# Nanobody variants against a DUF2853 family protein

The target was a DUF2853 family protein from Phyllobacteriaceae.

Target sequence: MDDHLADIRRYDPTADAEAVERIVKYLGVALRNPRSVHIDPQESRQIARVRDKWCSGRLGCSDGEKCHLATEMAALAMDGDGEKRRVTFYYLVAKQLGRLEAL

Starting nanobody, numbered sequentially along the chain: QVQLQESGGGLVQAGGSLRLSCAASGSTSNILFMGWYRQAPGKEREFVATIGSRGGTIYADSVKGRFTISRDNAKNTVYLQMNSLKPEDTAVYYCAVREWASANLLEGYDYWGQGTQVTVSS

Modelled complex:
């Protein structure tokens, strides 16, 4: 129950708690593991999993170019931060795709 | 509010180069991305390139290796260096600014310029 919403609002002040909570539920136990609570957007395997499981899978985006651009734009928005929270990255990807309401 | 002014368009022969500029003015402290889109006659607007406040860049596949985006944060100005131009690059080029990660990629820029025409003759 960390400050996920507060962290997301550094990038999107309009973020609402329900959307964030749905992402937290989706990620589940991964958020309790120190190795997976953060994400390295420069690590290609991690980003490929986001494209395949989050973008294409849960969010239903069938356009691979859009999925690719959405993950790249989310990474660019977080560039220069220290630790990057997985919930925040997933949120920004969904926002870039216009799929927050699908959560 | 942000106002955007493009310059640098024109007519050029295939293989040539142009450099577009776009200056942002007004309330510029929250600009996250500056970028370029283009629209050819009868086609939908398409993404060309974007640059973040810390210099990271993203390019459309069709322009990689030929176009370079750069940014002068002190001047709130973004540039697009277009080399090895082809007739299919002919379009109106729009500068765009995005303050937050608040909208999707295809619709998602908060402010747009009026466009500058680039015409590449064979």
């Amino acid at each position: 129950m960390d400050d996920h919403l507060a962290d997301i609002r550094r990038y999107d002040p309009t973020a609402d708690a329900e959307a964030v909570e749905r992402i937290v539920k989706y990620l589940g136990v991964a958020l309790r593991n120190p190795r997976s609570v953060h994400i390295d957007p420069q690590e290609s395997r991690q980003i490929a999993r986001v494209r395949d499981k989050w973008c294409s899978g849960r969010l239903g985006c069938s356009d691979g170019e859009k999925c690719h651009l959405a993950t790249e734009m989310a990474a660019l928005a977080m560039d220069g931060d220290g630790e990057k929270r997985r919930v925040t990255f997933y949120y920004l990807v969904a926002k870039q795709l216009g799929r927050l309401e699908a959560l | 509010q942000v106002q955007l002014q493009e310059s640098g368009g024109g007519l050029v022969q295939a293989g040539g180069s142009l450099r577009l500029s776009c200056a942002a003015s007004g309330s510029t402290s929250n600009i996250l991305f500056m970028g370029w889109y283009r629209q050819a006659p009868g086609k939908e607007r398409e993404f060309v390139a974007t640059i973040g406040s810390r210099g990271g860049t993203i390019y459309a596949d069709s322009v990689k290796g030929r176009f370079t985006i750069s940014r002068d944060n002190a001047k709130n100005t973004v540039y697009l260096q277009m080399n090895s131009l082809k007739p299919e690059d002919t379009a109106v080029y729009y500068c765009a600014v995005r303050e937050w990660a608040s909208a999707n990629l295809l619709e998602g820029y908060d402010y747009w310029g009026q466009g500058t025409q680039v015409t590449v003759s064979s």

All structures and binding effects described here were computed with a model, and none was measured.

## A101E + L106K

With A101E + L106K, both in CDR3, the nanobody was predicted to bind more weakly than the starting design. The replacements put an acid in place of a small alanine and a base in place of a hydrophobic leucine. Neither design had a reliable modelled position on the target, so the difference could not be traced to contacts, and the starting sequence remained the working design.

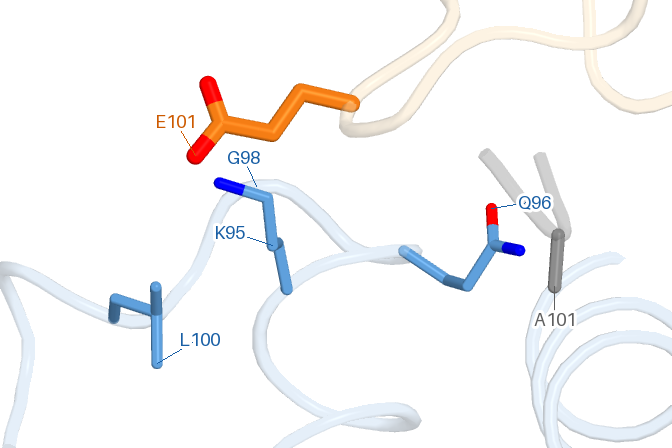
A101E near target Lys95, Gln96, Gly98 and Leu100, with the old binder laid onto the new pose, the old side chain in gray, the new one in orange and target residues in blue. These views use one predicted model apiece and draw its polar contacts as dashes; the discussion ignores those that don't recur across predictions.

## G56F + L105Q

The calculation disfavored G56F + L105Q. The first replacement exchanged a flexible CDR2 glycine for a bulky ring, and the second made a CDR3 leucine polar. The binding arrangement was uncertain before and after, which left the cause open.

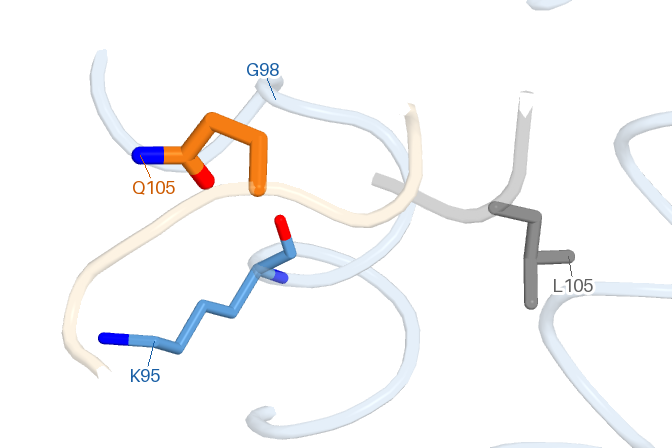
L105Q near target Lys95 and Gly98, with the old binder laid onto the new pose.

## T50S + I51P

T50S + I51P, at adjacent CDR2 positions, gave a poorer predicted binder. Serine lacks the methyl group of threonine, while proline restricts the backbone and removes its amide hydrogen. Either could have disturbed the local structure, but there was no dependable model of the complex to check this against.

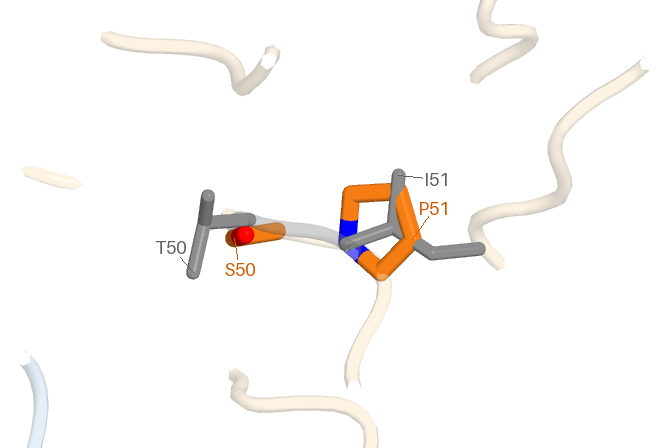
T50S + I51P with the old binder laid onto the new pose and no target residue close enough to be drawn.

## G52M + A101N + S102Y + A103W

Predicted binding was weaker with G52M + A101N + S102Y + A103W. All of these enlarged small residues, one in CDR2 and three in a row in CDR3. The added bulk did not produce a well-defined complex, and no single replacement could be blamed.

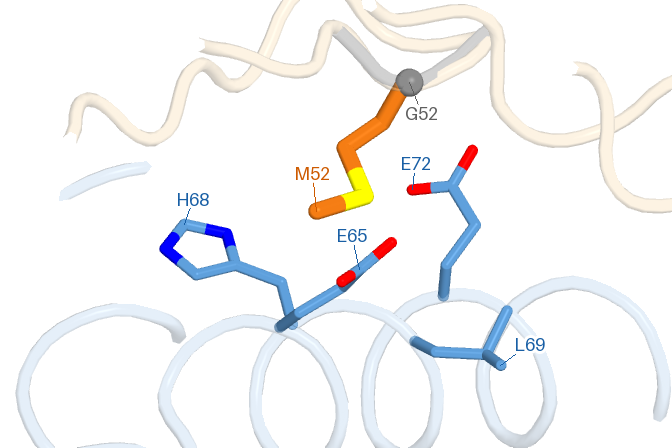
G52M near target Glu65, His68, Leu69 and Glu72, with the old binder laid onto the new pose.

## F33R

F33R, in CDR1, was predicted to be deleterious. It traded a nonpolar ring for a long, positively charged side chain. The result suggested that phenylalanine suited the position better, although neither design was placed firmly enough to identify its partners.

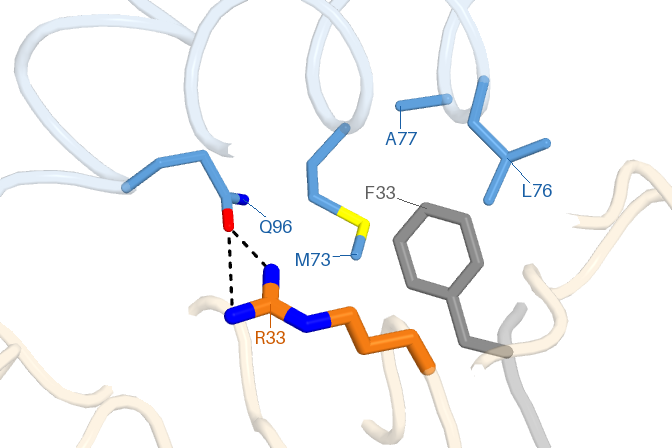
F33R near target Met73, Leu76, Ala77 and Gln96.

## F33W + I58T + S102R + N104D

The variant F33W + I58T + S102R + N104D was predicted to bind more weakly. It enlarged the CDR1 ring, made a CDR2 isoleucine smaller and more polar, and added opposite charges to CDR3. Its placement on the target was also unresolved, so contacts offered no explanation.

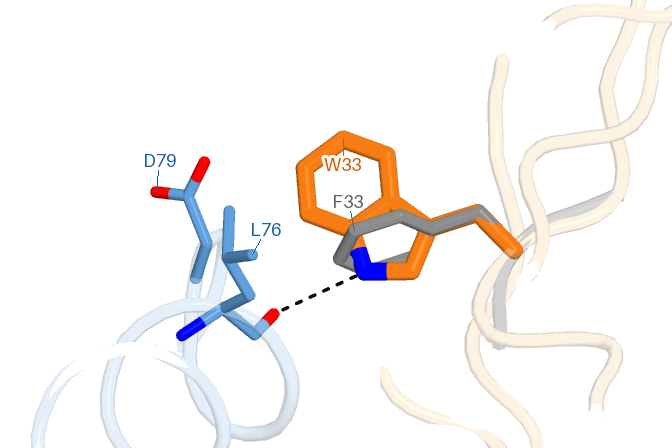
F33W near target Leu76 and Asp79, with the old binder laid onto the new pose.

## F33T

F33T was disfavored by the calculation, again without a trustworthy pose. A small polar residue had now fallen short at binder position 33, as had a long charged one. A plausible inference was that the hydrophobic surface of Phe33 mattered.

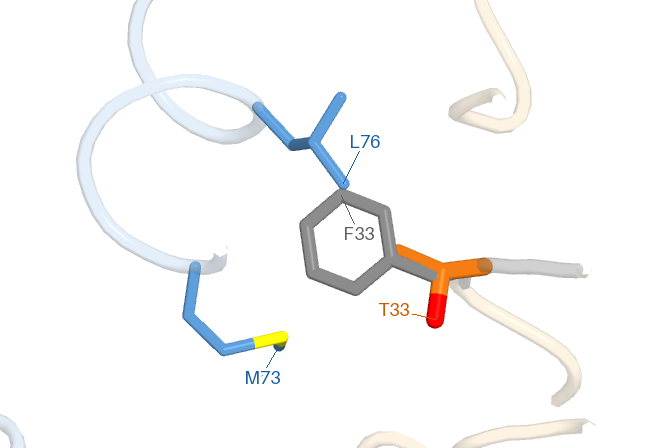
F33T near target Met73 and Leu76, with the old binder laid onto the new pose.

## I51Y

I51Y was predicted to be roughly neutral. This CDR2 position often points into the core of a nanobody, which might explain why a larger, aromatic side chain made little difference, but the binding arrangement remained uncertain. The starting sequence stayed as the working design.

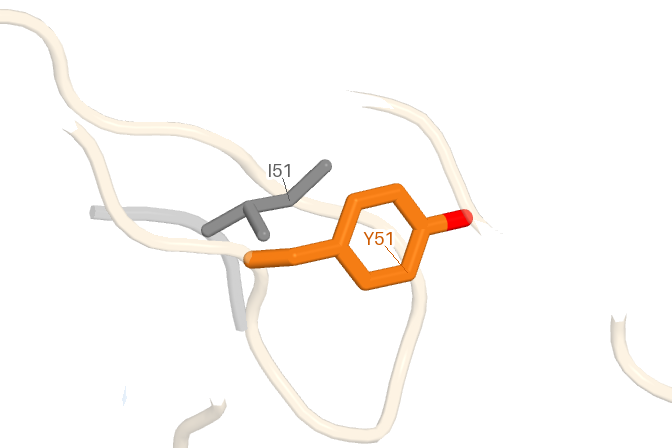
I51Y, with no target residue close enough to be drawn.

## R98G

R98G, at the base of CDR3, was predicted to bind more tightly and became the working design. The complex could now be modelled well enough to read contacts, yet binder Gly98 made no consistent contact with the target. The benefit was therefore probably indirect: removing a long charged side chain may have cleared space, or glycine may have let the loop take a more suitable shape.

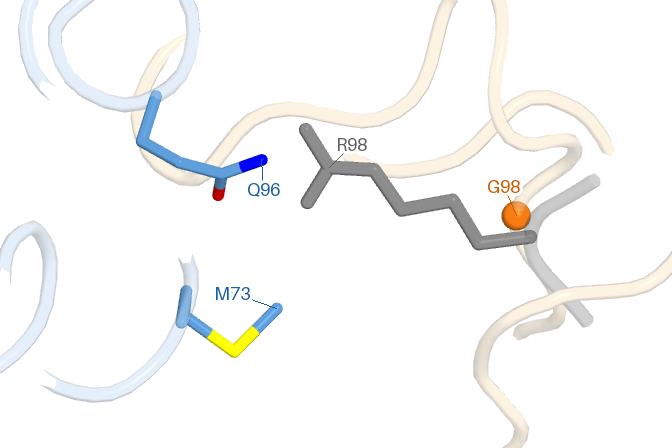
R98G near target Met73 and Gln96.

## S102Y + A103P + L106F + D110S

Predicted binding was stronger with S102Y + A103P + L106F + D110S, and all four CDR3 replacements entered the working design.

Binder Ser102 had only grazed target Lys95. Tyr102 lay against target Met73, Ala74, Ala77, Leu92, Lys95 and Gln96, and formed hydrogen bonds to the Leu92 backbone and to Gln96. A ring bearing a hydroxyl can both cover such a largely nonpolar helical surface and pair with its polar groups. Binder Pro103 kept the backbone hydrogen bond that alanine had made to target Gln96 and added packing against Met73. Binder Phe106 rested on target Lys66, Leu69 and Gln96, where leucine had touched Lys66 and Leu97. Position 110 had no lasting target contact in either form.

Nearby, binder Asn104 exchanged its packing against target Gln96 for a hydrogen bond to that residue's backbone. Binder Leu105 lost a backbone-to-backbone bond with Gln96, and Thr50 lost its packing against Met73. Broader coverage of the helices may have outweighed these losses, but the gain belonged to the set as a whole. S102Y had also been part of an earlier disfavored combination.

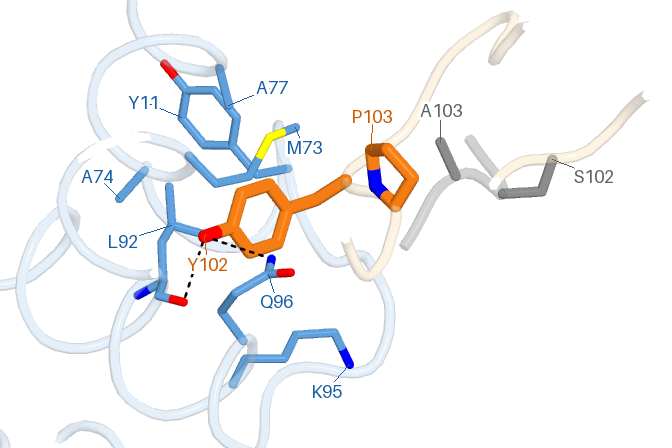
S102Y and A103P near target Met73, Ala74, Ala77, Leu92, Lys95 and Gln96, with the old binder laid onto the new pose.

## P103Y + Y109A

P103Y + Y109A yielded a better predicted binder, and both replacements were carried forward. Like the proline before it, binder Tyr103 packed against target Met73 and made a backbone hydrogen bond to Gln96. Binder Tyr109 had only brushed Met73, and alanine gave up that marginal contact.

The larger shifts were elsewhere in CDR3. Binder Trp100 gained packing against target Tyr11 and Ala77, while Tyr102 drew away from Met73, Ala74 and Ala77. The pair appeared to have changed how the loop's rings shared the surface, although this comparison could not separate the two replacements.

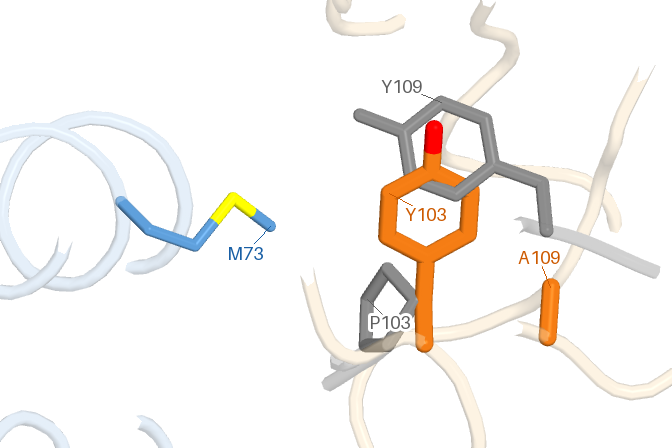
P103Y + Y109A near target Met73.

## F33W + T50P + R54Y + I58D

F33W + T50P + R54Y + I58D was predicted to bind much more weakly, and the complex no longer had a reliable pose. In the working design, binder Phe33 packed against target Met73, Leu76 and Ala77, and Ile58 against Glu72, Met73 and Leu76. Binder Arg54 lay along the target loop at Asp79 and Gly80, while Thr50 lightly touched Met73 and Leu76.

Several explanations were plausible. Aspartate at 58 would bring a charge to a hydrophobic patch, beside the like charge of target Glu72. Tyrosine at 54 removed a positive charge near target Asp79, tryptophan might have crowded position 33, and proline might have distorted the strand leading into CDR2. Their individual contributions were unknown, and none was kept.

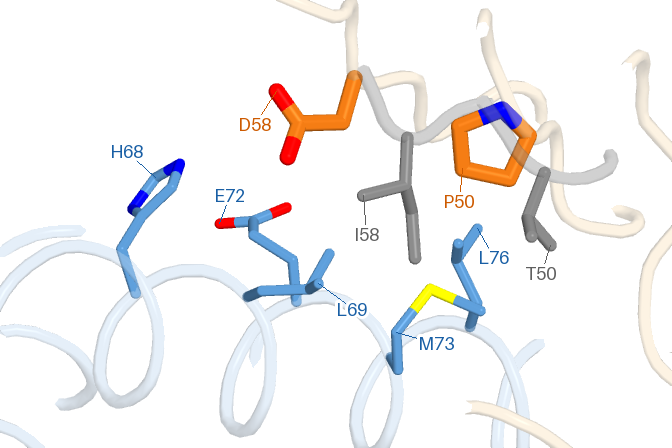
I58D and T50P near target His68, Leu69, Glu72, Met73 and Leu76.

## L105F + F106Y

The calculation strongly disfavored L105F + F106Y. Binder Leu105 had packed against target Leu69 and Met73 and made a backbone hydrogen bond to Gln96, whereas Phe105 retained only Leu69. Binder Tyr106 kept the packing against target Lys66 and added a hydrogen bond to it, but left Leu69 and Gln96. Binder Asn104 also lost its bond to the Gln96 backbone.

New packing of binder Thr50 on target Met73 and of Tyr102 on Lys95 evidently did not compensate. The larger side chains may have pushed this stretch of CDR3 away from Gln96. The working design was unchanged.

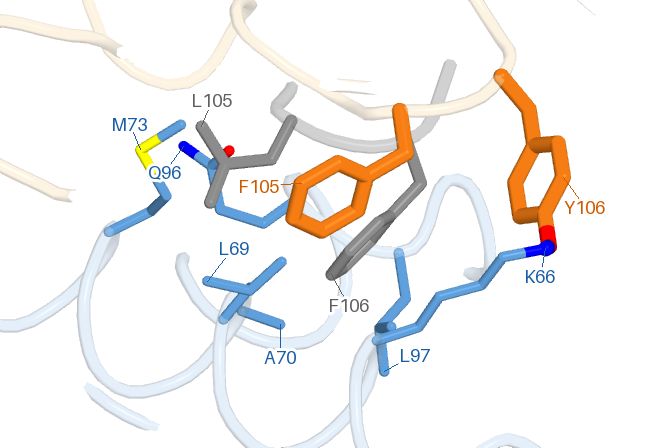
L105F + F106Y near target Lys66, Leu69, Met73 and Gln96, with the old binder laid onto the new pose.

## N104L + F106L

Predicted binding was far weaker with N104L + F106L. Binder Asn104 had packed against target Gln96 and hydrogen bonded to the backbone of Lys95 and Gln96. Leucine has no side-chain amide for such bonds and lay against Met73 instead. At binder position 106, the smaller leucine still touched target Gln96 but no longer reached Lys66 or Leu69.

The rest of the loop adjusted. Binder Ala101 gained a backbone hydrogen bond to target Gln96 as Tyr103 lost its own, Trp100 gained Pro13 and lost Ala77, and Tyr102 gained Lys95. Losing a polar anchor together with aromatic coverage was a likely cause of the decline, and the pair was not adopted.

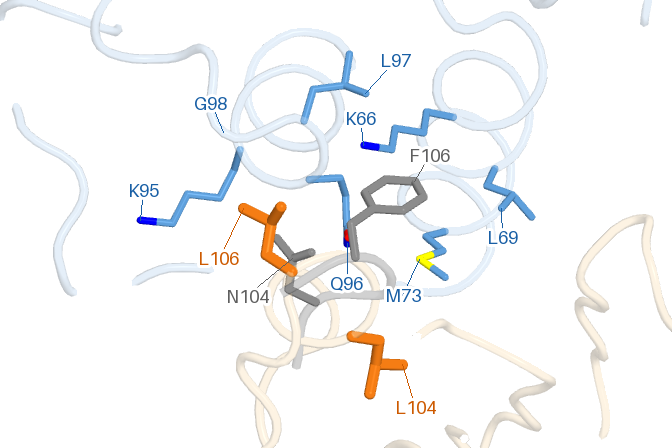
N104L + F106L near target Lys66, Leu69, Met73, Lys95 and Gln96.

## Y103P

Y103P, which restored the earlier proline, gave a much poorer predicted binder. Binder Tyr103 had packed against target Met73 and made a backbone hydrogen bond to Gln96, but Pro103 only skimmed Lys95 and Gln96. Binder Arg54 also lost its contact with target Gly80.

This single replacement isolated the value of tyrosine over proline in the working design, so Tyr103 stayed. Proline had made both the packing contact and the hydrogen bond while binder position 109 was still tyrosine. Its fit therefore seemed to depend on the rest of the loop.

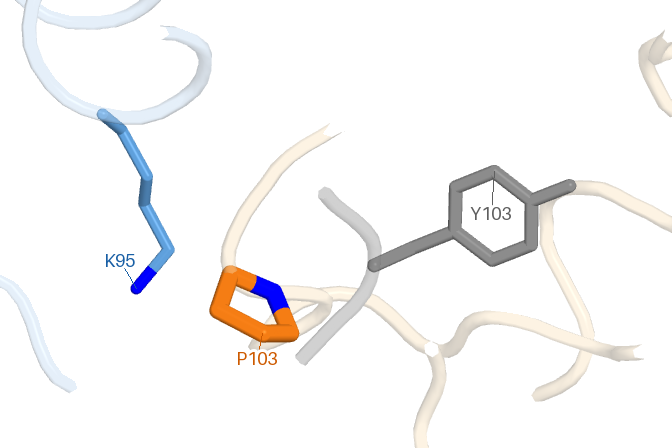
Y103P near target Lys95.

## W100F

W100F was predicted to bind more tightly and joined the working design. Binder Trp100 had packed against target Tyr11, Ala77 and Leu92. Phe100 kept Ala77 and Leu92, gave up Tyr11, and gained Met73, Lys95 and Gln96. The smaller ring probably settled more closely between the two helices, where the nonpolar stems of lysine and glutamine can also support packing.

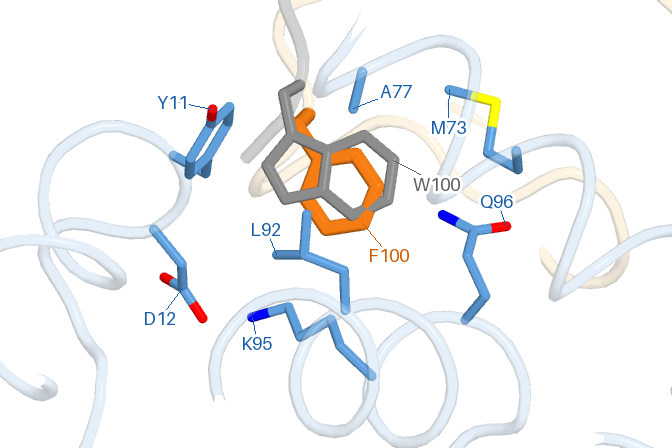
W100F near target Tyr11, Met73, Ala77, Leu92, Lys95 and Gln96.

## Final design

The best design overall carried R98G + W100F + S102Y + A103Y + L106F + Y109A + D110S, all in CDR3. It was a far better predicted binder than the starting nanobody, and its interface was modelled with confidence.

Final sequence: QVQLQESGGGLVQAGGSLRLSCAASGSTSNILFMGWYRQAPGKEREFVATIGSRGGTIYADSVKGRFTISRDNAKNTVYLQMNSLKPEDTAVYYCAVGEFAYYNLFEGASYWGQGTQVTVSS

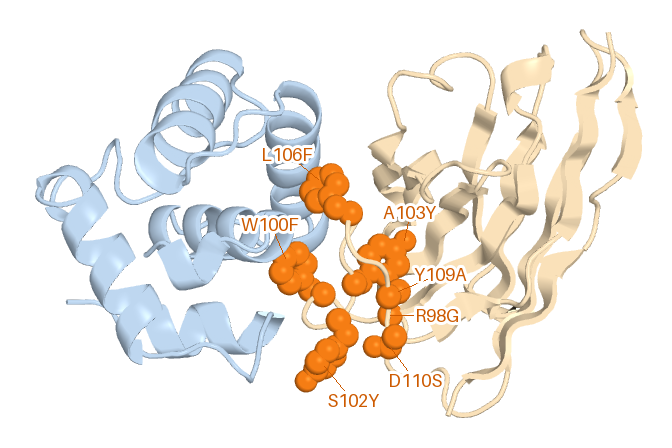
The whole final complex, with the target in pale blue, the binder in pale orange and the side chains that differ from the start as orange spheres.

## What the target wants from a binder

The predictions favored hydrophobic coverage of target Leu69, Met73, Leu76, Ala77 and Leu92. In the binder, Phe100 spanned the two helices, Tyr103 lay on Met73, Leu105 on Leu69 and Met73, and Phe106 on Lys66, Leu69 and Gln96. Phe33 and Ile58 covered the area around Met73 and Leu76, with framework Phe47 on Leu69. Single replacements supported phenylalanine over tryptophan at 100, tyrosine over proline at 103 and, less certainly, phenylalanine over arginine or threonine at 33.

The favored designs also anchored CDR3 to target Gln96, through backbone hydrogen bonds from binder Tyr103 and Leu105 and a bond from Asn104 to the target backbone. Glycine was preferred to arginine at binder position 98, apparently for an indirect reason. Tyr102, Ala109 and Ser110 arrived only in combinations and were not among the final interface contacts.

At the margins, binder Arg54 lay against target Asp79 and Gly80, and Ala101 against Asp12. Framework Asp61 packed against target Glu65 and made a backbone hydrogen bond to it, despite a like-charge approach that no variant tested.

The calculations argued against combinations that put charged or polar residues at binder positions 58, 105 or 106, enlarged 105 and 106 together, or replaced both Asn104 and Phe106 with leucine. Overall, they favored well-fitted nonpolar side chains around target Met73, with the hydrogen bonds to Gln96 left intact.